The binder covers a mostly loop-built surface of the F-box associated domain-containing protein from Caenorhabditis remanei, where acidic side chains and lysines lie among a tryptophan and several aliphatic residues.

Target sequence: MLSFNIEHVHFTRSISKKLFNRFLKHWIRGSNPRLQCMFLSIDKIDSVNGEIYLKGIDWIEMSEEAKRDIRQKRRLSVSVDMIQIRRTDGTTAVIGTNDSGNILHVRFIVLH

Starting binder, an antibody Fv: VH: QVQLVQSGAEVKKPGASVKVSCKASGYTYTKSAIHWVRQAPGQGLEWMGYINPKNGETKYHQNFKDRVTMTRDTSISTAYMELSRLRSDDTAVYYCARILYLRGSSGRRNYWGQGTTVTVSS VL: DIVMSQSPSSLSASVGDRVTITCKSSQSLYSSKDDEDFLAWYQQKPGKSPKLLIYWADTRASGVPDRFSGSGSGTDFTLTISSLQPEDFATYYCQQGLDGVTFGQGTKLEIK

Computed backbone of the complex, before any changes:
Amino acid sequence: MLSFNIEHVHFTRSISKKLFNRFLKHWIRGSNPRLQCMFLSIDKIDSVNGEIYLKGIDWIEMSEEAKRDIRQKRRLSVSVDMIQIRRTDGTTAVIGTNDSGNILHVRFIVLH
Amino acid sequence: QVQLVQSGAEVKKPGASVKVSCKASGYTYTKSAIHWVRQAPGQGLEWMGYINPKNGETKYHQNFKDRVTMTRDTSISTAYMELSRLRSDDTAVYYCARILYLRGSSGRRNYWGQGTTVTVSS
Amino acid sequence: DIVMSQSPSSLSASVGDRVTITCKSSQSLYSSKDDEDFLAWYQQKPGKSPKLLIYWADTRASGVPDRFSGSGSGTDFTLTISSLQPEDFATYYCQQGLDGVTFGQGTKLEIK
């Protein structure tokens, strides 16, 4: 279970898609209110379907311009793709992903 | 917004070919496969195959594999489906779609084009 | 091909009714590697493209009302509409995604 009382988190070990999915659902309901940025890796070996971490998440597509702006502001690679999610209080976060074969690199970024 | 916009209706004679286009917008075009599904009048949905726009790889359903060619032009974010040696029973609405939550697929949301009516008559 | 059989072919119902539609596959749609059943449900109204309702047997797609639910596993699946609304009169398709794509033949839901 991912529960923090800090603003920036970096996991050095891979986590499961199901654990990340559970984190997202809890964050949407208001958990980890101080979190601003989180880095992690998801091991793709336990699933061939790349969407499983978004199971049951009501996410929002981003325009290419919006993605480009965030890549520039946050100094992200052009290969990072993004979606948005929204917390019940209206707070928005971006899930940036970079696919490196068997590992999905993830940045979770809260926008204010 | 993501949209799949297809080319207009076609009327063809038996033995001819038809090429239907599907233009994607609002996303990086090369991220997920474009599927082609047809629906004959009053009938159900019939999957024809897909193309992976990143590398051009295709998979065709056995019923179409000797008559269908799926291609793409990444510079204009457009996929194409060409069906040759048309018969009257090829009369259908042809859809392009991103069909997700399949084993081995990637991407985040289903999108369907508006459909292209192809009529094959003498 | 994996064969998909829907039942019934058509039914008539009134606004407010609870409706169930079943779908059977010729082989199991469960993947132990993914821990999911690769079964989806679609709604199609006349002259419109299909709209995804349920994926992975039981998960509602974003924006789909709570009255739609999916259940089942393996070879037997059910779509339930708990309280029909006027906009729910349509044709419904199940779809397997384990090995290629196959649709059921459809179930037409008509107003009584």

All structures and binding effects here come from computer prediction, not laboratory measurement. Binder residues carry H: (heavy chain) or L: (light chain), and target residues have no prefix. Numbering is sequential along each chain. The template is the best design so far.

## Candidate 1

Problem: In CDR-H3, H:Gly107 grazes Glu51, while H:Arg109 rests against Trp59 and hydrogen-bonds to its backbone. Suppose H:G107S + H:R109K were introduced. What would happen to binding?

Solution: It is predicted to improve, and this becomes the template. H:Lys109 keeps both Trp59 contacts and H:Ser107 settles against Glu51, although H:Arg108 loses packing. The closer fit at Glu51 may help, but neither mutation is tested alone.

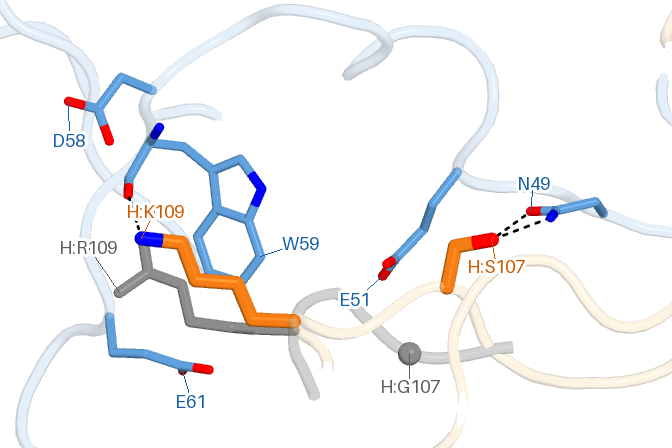
H:G107S + H:R109K near Glu51 and Trp59, with old side chains gray, new ones orange and target residues blue. Throughout, dashed lines are the polar contacts of just the one model drawn; the text follows the consensus of the predictions, so the two can differ.

## Candidate 2

Problem: L:Phe38 in CDR-L1 brushes Asn49, and L:Ser62 in CDR-L2 hydrogen-bonds to Asp58. Would L:F38I + L:S62R help or hurt the interaction?

Solution: Hurt badly, by prediction. No reliable complex emerges. The aromatic ring may support its loop, or arginine may be too long for serine's place.

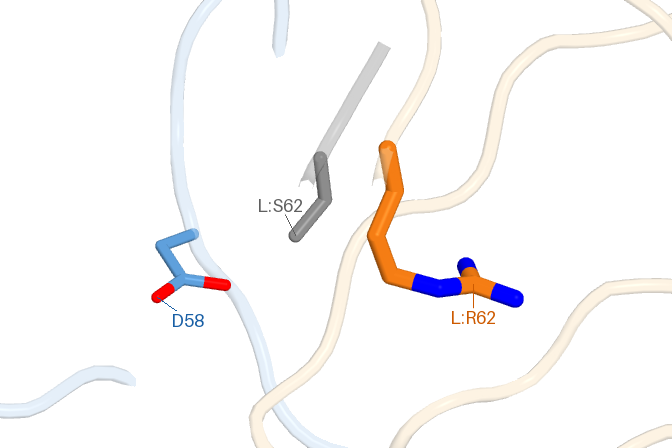
L:S62R beside Asp58.

## Candidate 3

Problem: In CDR-H3, H:Arg98 has no stable target contact, and H:Ser107 lies against Glu51. True or false: H:R98I + H:S107Y changes binding very little.

Solution: False; predicted binding deteriorates. The binder's placement becomes uncertain. Tyrosine might crowd Glu51, or isoleucine might disturb the loop's base.

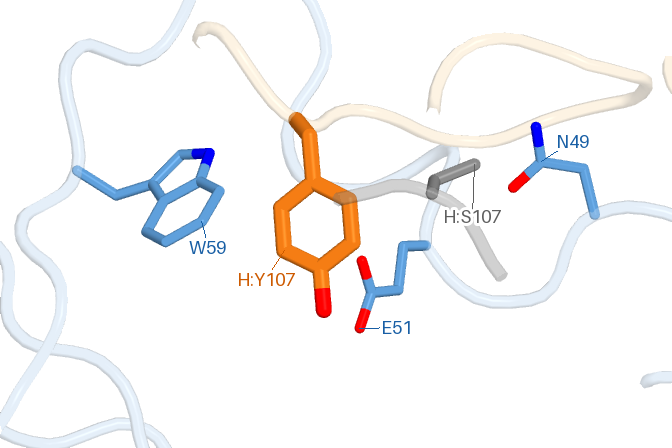
H:S107Y laid onto the template's pose, near Asn49, Glu51 and Trp59.

## Candidate 4

Problem: In CDR-H3, H:Arg103 touches Val48 and H:Ser107 touches Glu51. After H:R103G + H:S107T, does the binder bind more or less avidly?

Solution: Apparently neither; modelled binding looks unchanged, and the template stays. The Val48 contact disappears, while H:Thr107, still small and hydroxyl-bearing, hydrogen-bonds to Asn49. Loss and gain may cancel.

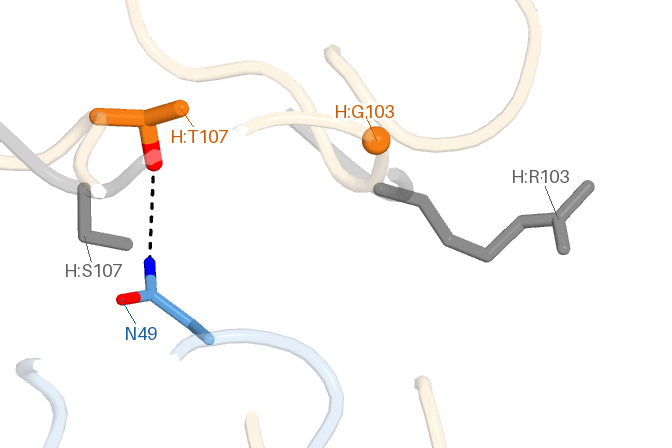
H:R103G + H:S107T near Asn49, with the old binder laid onto the new pose.

## Candidate 5

Problem: H:Ser32 in CDR-H1 makes no lasting target contact. If you tried H:S32Y, what outcome would you anticipate?

Solution: A decline in predicted binding. The tyrosine only skims Glu51. H:Lys31 gains a salt bridge to Asp81, but L:Asp34 loses its hydrogen bond to Ser47. In this template, the ring seems to add bulk without a useful contact.

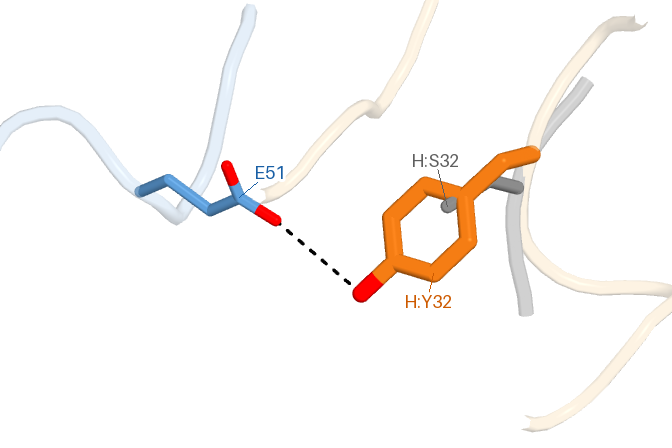
H:S32Y beside Glu51.

## Candidate 6

Problem: L:Phe38 lightly touches Asn49. Suppose L:F38Y were introduced. What would happen to binding?

Solution: Little change is predicted, and the template stays. Tyrosine just reaches Val48 and Asn49. It probably preserves the ring's role, while its hydroxyl adds little.

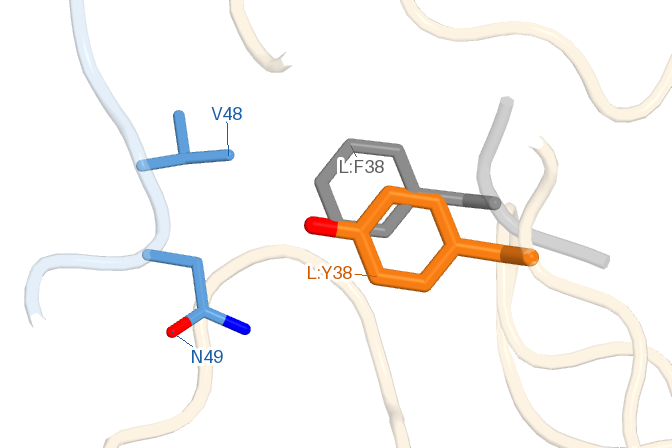
L:F38Y beside Val48 and Asn49.

## Candidate 7

Problem: H:Arg103 leans on Val48, and L:Thr59 in CDR-L2 on Lys55. Would H:R103M + L:T59Y help or hurt?

Solution: Hurt; computed binding falls sharply, with no dependable pose. Losing H:Arg103 is tolerated in candidate 4, so suspicion falls on tyrosine crowding Lys55, though methionine is not cleared.

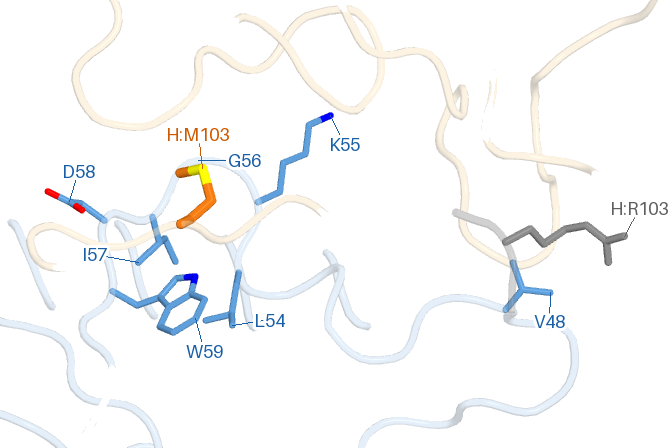
H:R103M laid onto the template's pose, with Val48 and Leu54 through Trp59.

## Candidate 8

Problem: In CDR-L1, L:Lys33 sits against Asp46 and L:Phe38 grazes Asn49. True or false: L:K33N + L:F38L changes binding very little.

Solution: False; predicted binding deteriorates greatly, and the binder cannot be placed reliably. Removing a positive charge near Asp46 may matter, as may losing the ring, a feature shared with candidate 2.

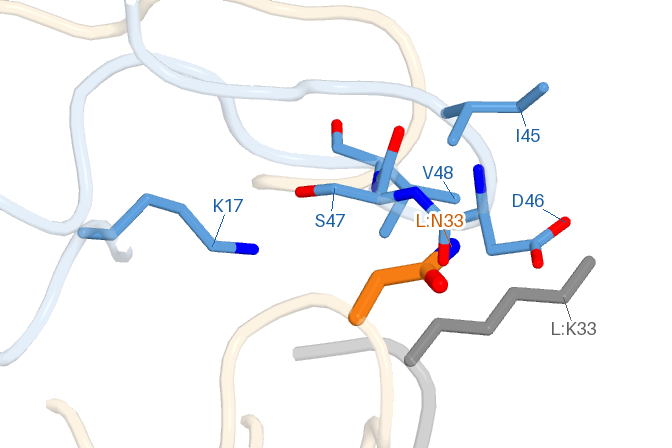
L:K33N laid onto the template's pose, near Lys17, Asp46 and Ser47.

## Candidate 9

Problem: H:Tyr27 in CDR-H1 brushes Glu61 and Glu64, while H:Lys109 holds Trp59 by packing and a hydrogen bond. After H:Y27R + H:K109I, does the binder bind more or less avidly?

Solution: Less avidly, the prediction suggests. H:Arg27 meets Glu61 and H:Arg108 meets Trp59, but H:Ile109 disengages. Its side chain cannot hydrogen-bond to the Trp59 backbone, a plausible cost.

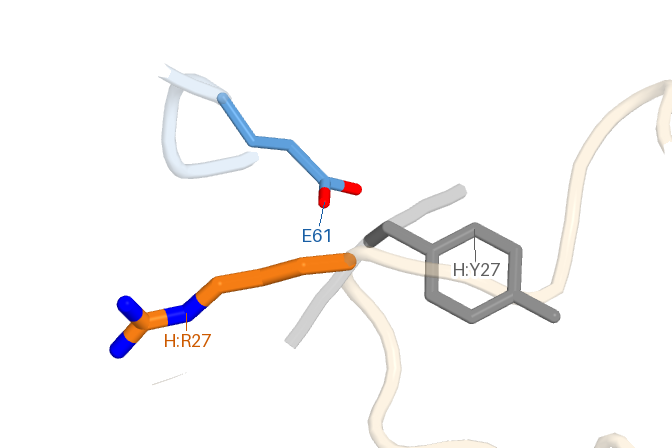
H:Y27R beside Glu61.

## Candidate 10

Problem: H:Tyr101 in CDR-H3 skims Asn49, and L:Glu36 in CDR-L1 forms a salt bridge with Lys55. If you tried H:Y101L + L:E36K, what would you anticipate?

Solution: A steep decline in computed binding, with no trustworthy pose. The new lysine probably repels Lys55, although losing the tyrosine could contribute.

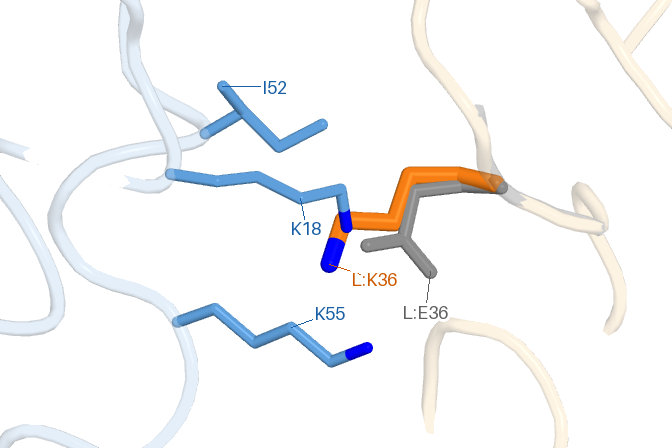
L:E36K laid onto the template's pose, near Lys18, Ile52 and Lys55.

## Candidate 11

Problem: H:Asn110 in CDR-H3 has no consistent target contact, and L:Thr59 rests on Lys55. Suppose H:N110G + L:T59A were introduced. What would happen to binding?

Solution: It is expected to improve, and both mutations join the template. Alanine still meets Lys55, H:Gly110 stays uninvolved, and H:Arg108 regains packing against Trp59. Glycine may let the loop relax, but the contacts do not settle the cause.

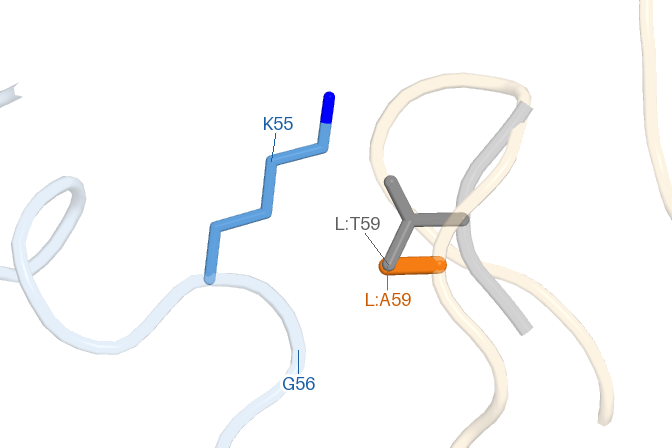
L:T59A beside Lys55 and Gly56.

## Candidate 12

Problem: H:Lys31 in CDR-H1 lacks a steady partner, while L:Lys33 touches Asp46. Would H:K31N + L:K33Y help or hurt?

Solution: Hurt, according to the model. H:Asn31 finds no partner either, and L:Tyr33 still touches Asp46. Despite heavy-chain gains elsewhere, L:Asp34 loses hydrogen bonds to the Val48 and Asn49 backbones. That loss, or shedding positive charge near an acidic surface, may be responsible.

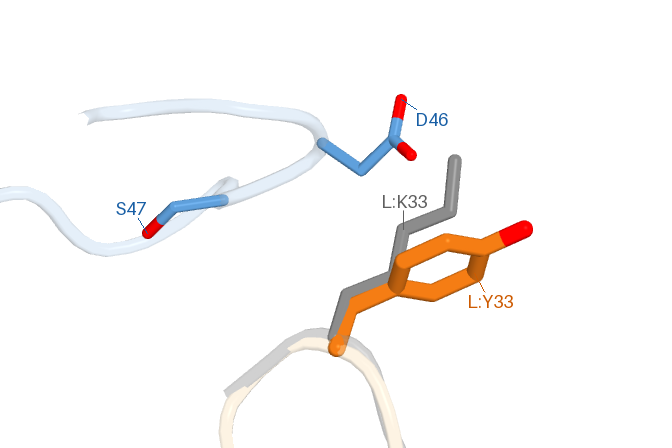
L:K33Y beside Asp46 and Ser47.

## Candidate 13

Problem: H:Arg108 in CDR-H3 lies against Glu51 and Trp59 and forms salt bridges with Glu51, Glu61 and Asp81. L:Ser31 in CDR-L1 has no stable contact. True or false: H:R108G + L:S31Y changes binding very little.

Solution: False; predicted binding improves, and both are carried forward. The H:Gly108 backbone hydrogen-bonds to Glu51, L:Tyr31 grazes Asp46, and H:Lys109 adds bonds to Asp58 and Glu61. A closer-fitting loop may outweigh the lost salt bridges, though neither mutation can be credited alone.

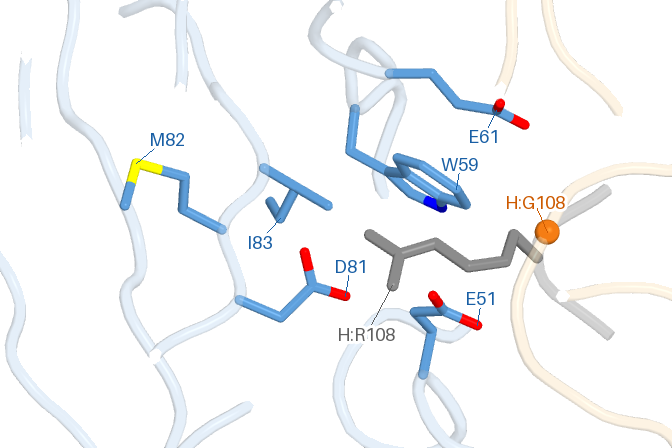
H:R108G near Glu51, Trp59, Glu61 and Asp81.

## Candidate 14

Problem: H:Lys109 now engages Asp58, Trp59 and Glu61. After H:K109F, does the binder bind more or less avidly?

Solution: Far less avidly, by prediction. Phenylalanine keeps none of these contacts, and H:Gly108 releases Glu51 as H:Tyr101 meets Glu51 and Leu54. The site apparently needs a flexible, positive hydrogen-bond donor, which lysine and arginine supply and isoleucine and phenylalanine do not.

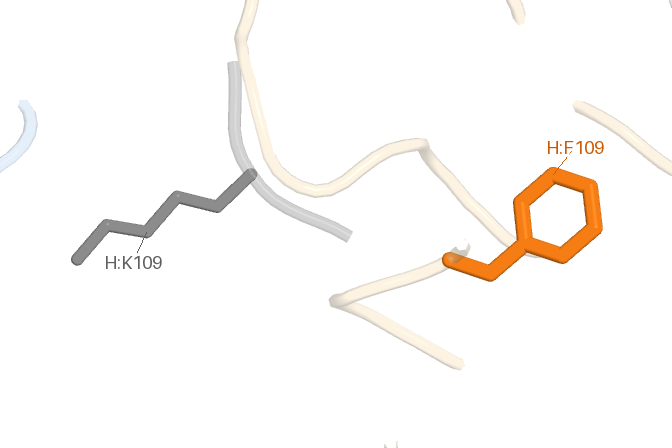
H:K109F, with the old binder laid onto the new pose.

## Candidate 15

Problem: H:Ser32 still has no lasting target contact. If you tried H:S32Y in the present template, what would you anticipate?

Solution: An improvement in predicted binding, giving a new template. Tyrosine now presses against Glu51 and hydrogen-bonds to it. H:Thr28 gains a bond to Lys67, while H:Gly108 and H:Lys109 give up some of theirs. The same mutation is unfavorable in candidate 5; of the intervening changes, removing H:Arg108 most plausibly opens room at Glu51.

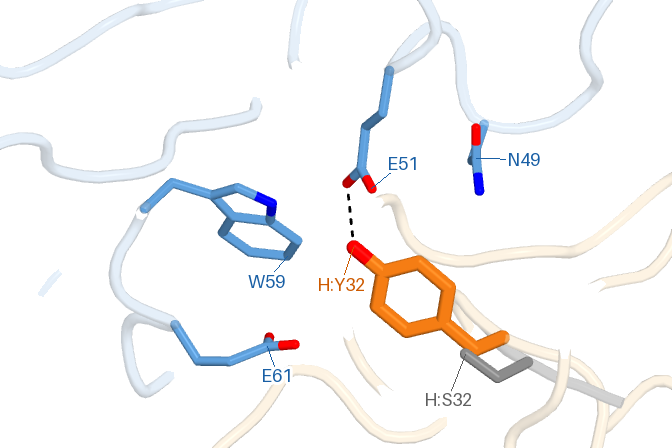
H:S32Y near Asn49, Glu51, Trp59 and Glu61.

## Candidate 16

Problem: H:Ser107 hydrogen-bonds with Glu51, Leu54 and Trp59, and H:Lys109 holds Trp59. Suppose H:S107M + H:K109F were introduced. What would happen to binding?

Solution: It is predicted to weaken greatly. The binder shifts, neither new residue holds the target, and H:Tyr32 loses Glu51. Phenylalanine alone is damaging in candidate 14, so methionine's share is unclear.

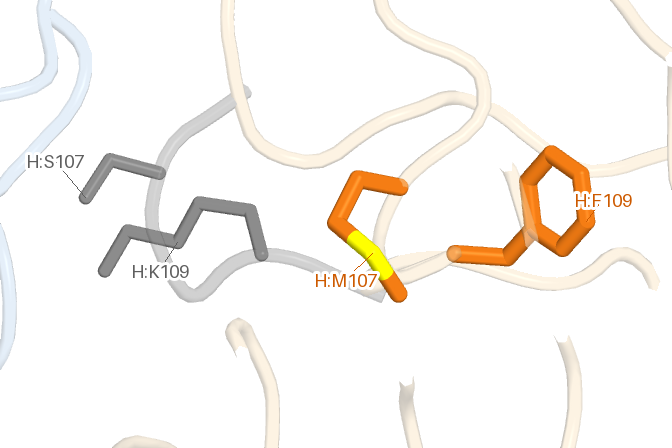
H:S107M + H:K109F, with the old binder laid onto the new pose.

## What the predictions favor

Candidate 15 is the overall best, with a confidently modelled interface and far better predicted binding than the start. It carries H:S32Y + H:G107S + H:R108G + H:R109K + H:N110G + L:S31Y + L:T59A.

Final sequence: VH: QVQLVQSGAEVKKPGASVKVSCKASGYTYTKYAIHWVRQAPGQGLEWMGYINPKNGETKYHQNFKDRVTMTRDTSISTAYMELSRLRSDDTAVYYCARILYLRGSSSGKGYWGQGTTVTVSS VL: DIVMSQSPSSLSASVGDRVTITCKSSQSLYYSKDDEDFLAWYQQKPGKSPKLLIYWADARASGVPDRFSGSGSGTDFTLTISSLQPEDFATYYCQQGLDGVTFGQGTKLEIK

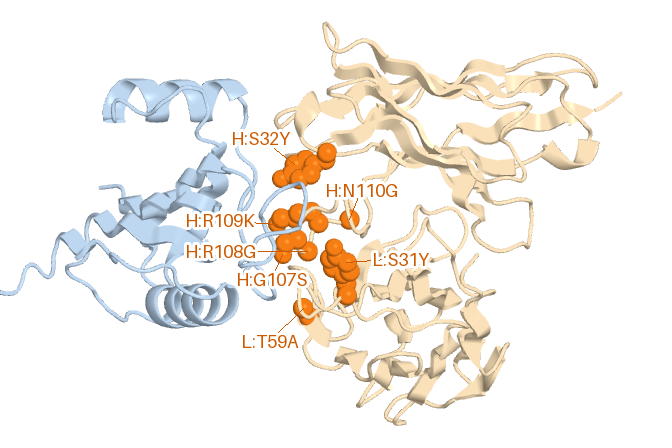
The final complex, with the target pale blue, the binder pale orange and side chains that differ from the start as orange spheres.

On the heavy chain, the predictions favor small CDR-H3 residues near Glu51, Leu54 and Trp59: H:Ser107, accompanied by H:Gly108 and H:Gly110. They also favor a long, positive donor, H:Lys109, for the Trp59 backbone. Given room, H:Tyr32 bonds to Glu51, while H:Lys31 pairs with Glu51 and Asp81, and H:Arg98 with Glu61.

On the light chain, they favor acids facing the target's lysines: L:Asp35 at Lys18, and L:Glu36 and L:Asp58 at Lys55. L:Tyr55, L:Trp56 and the small L:Ala59 pack around Lys55.

The clearest thing to avoid is a hydrophobic replacement for H:Lys109. Paired mutations also caution against bulk at H:107 or L:59, positive charge at L:36 or L:62, and losing L:Lys33 or the ring at L:38.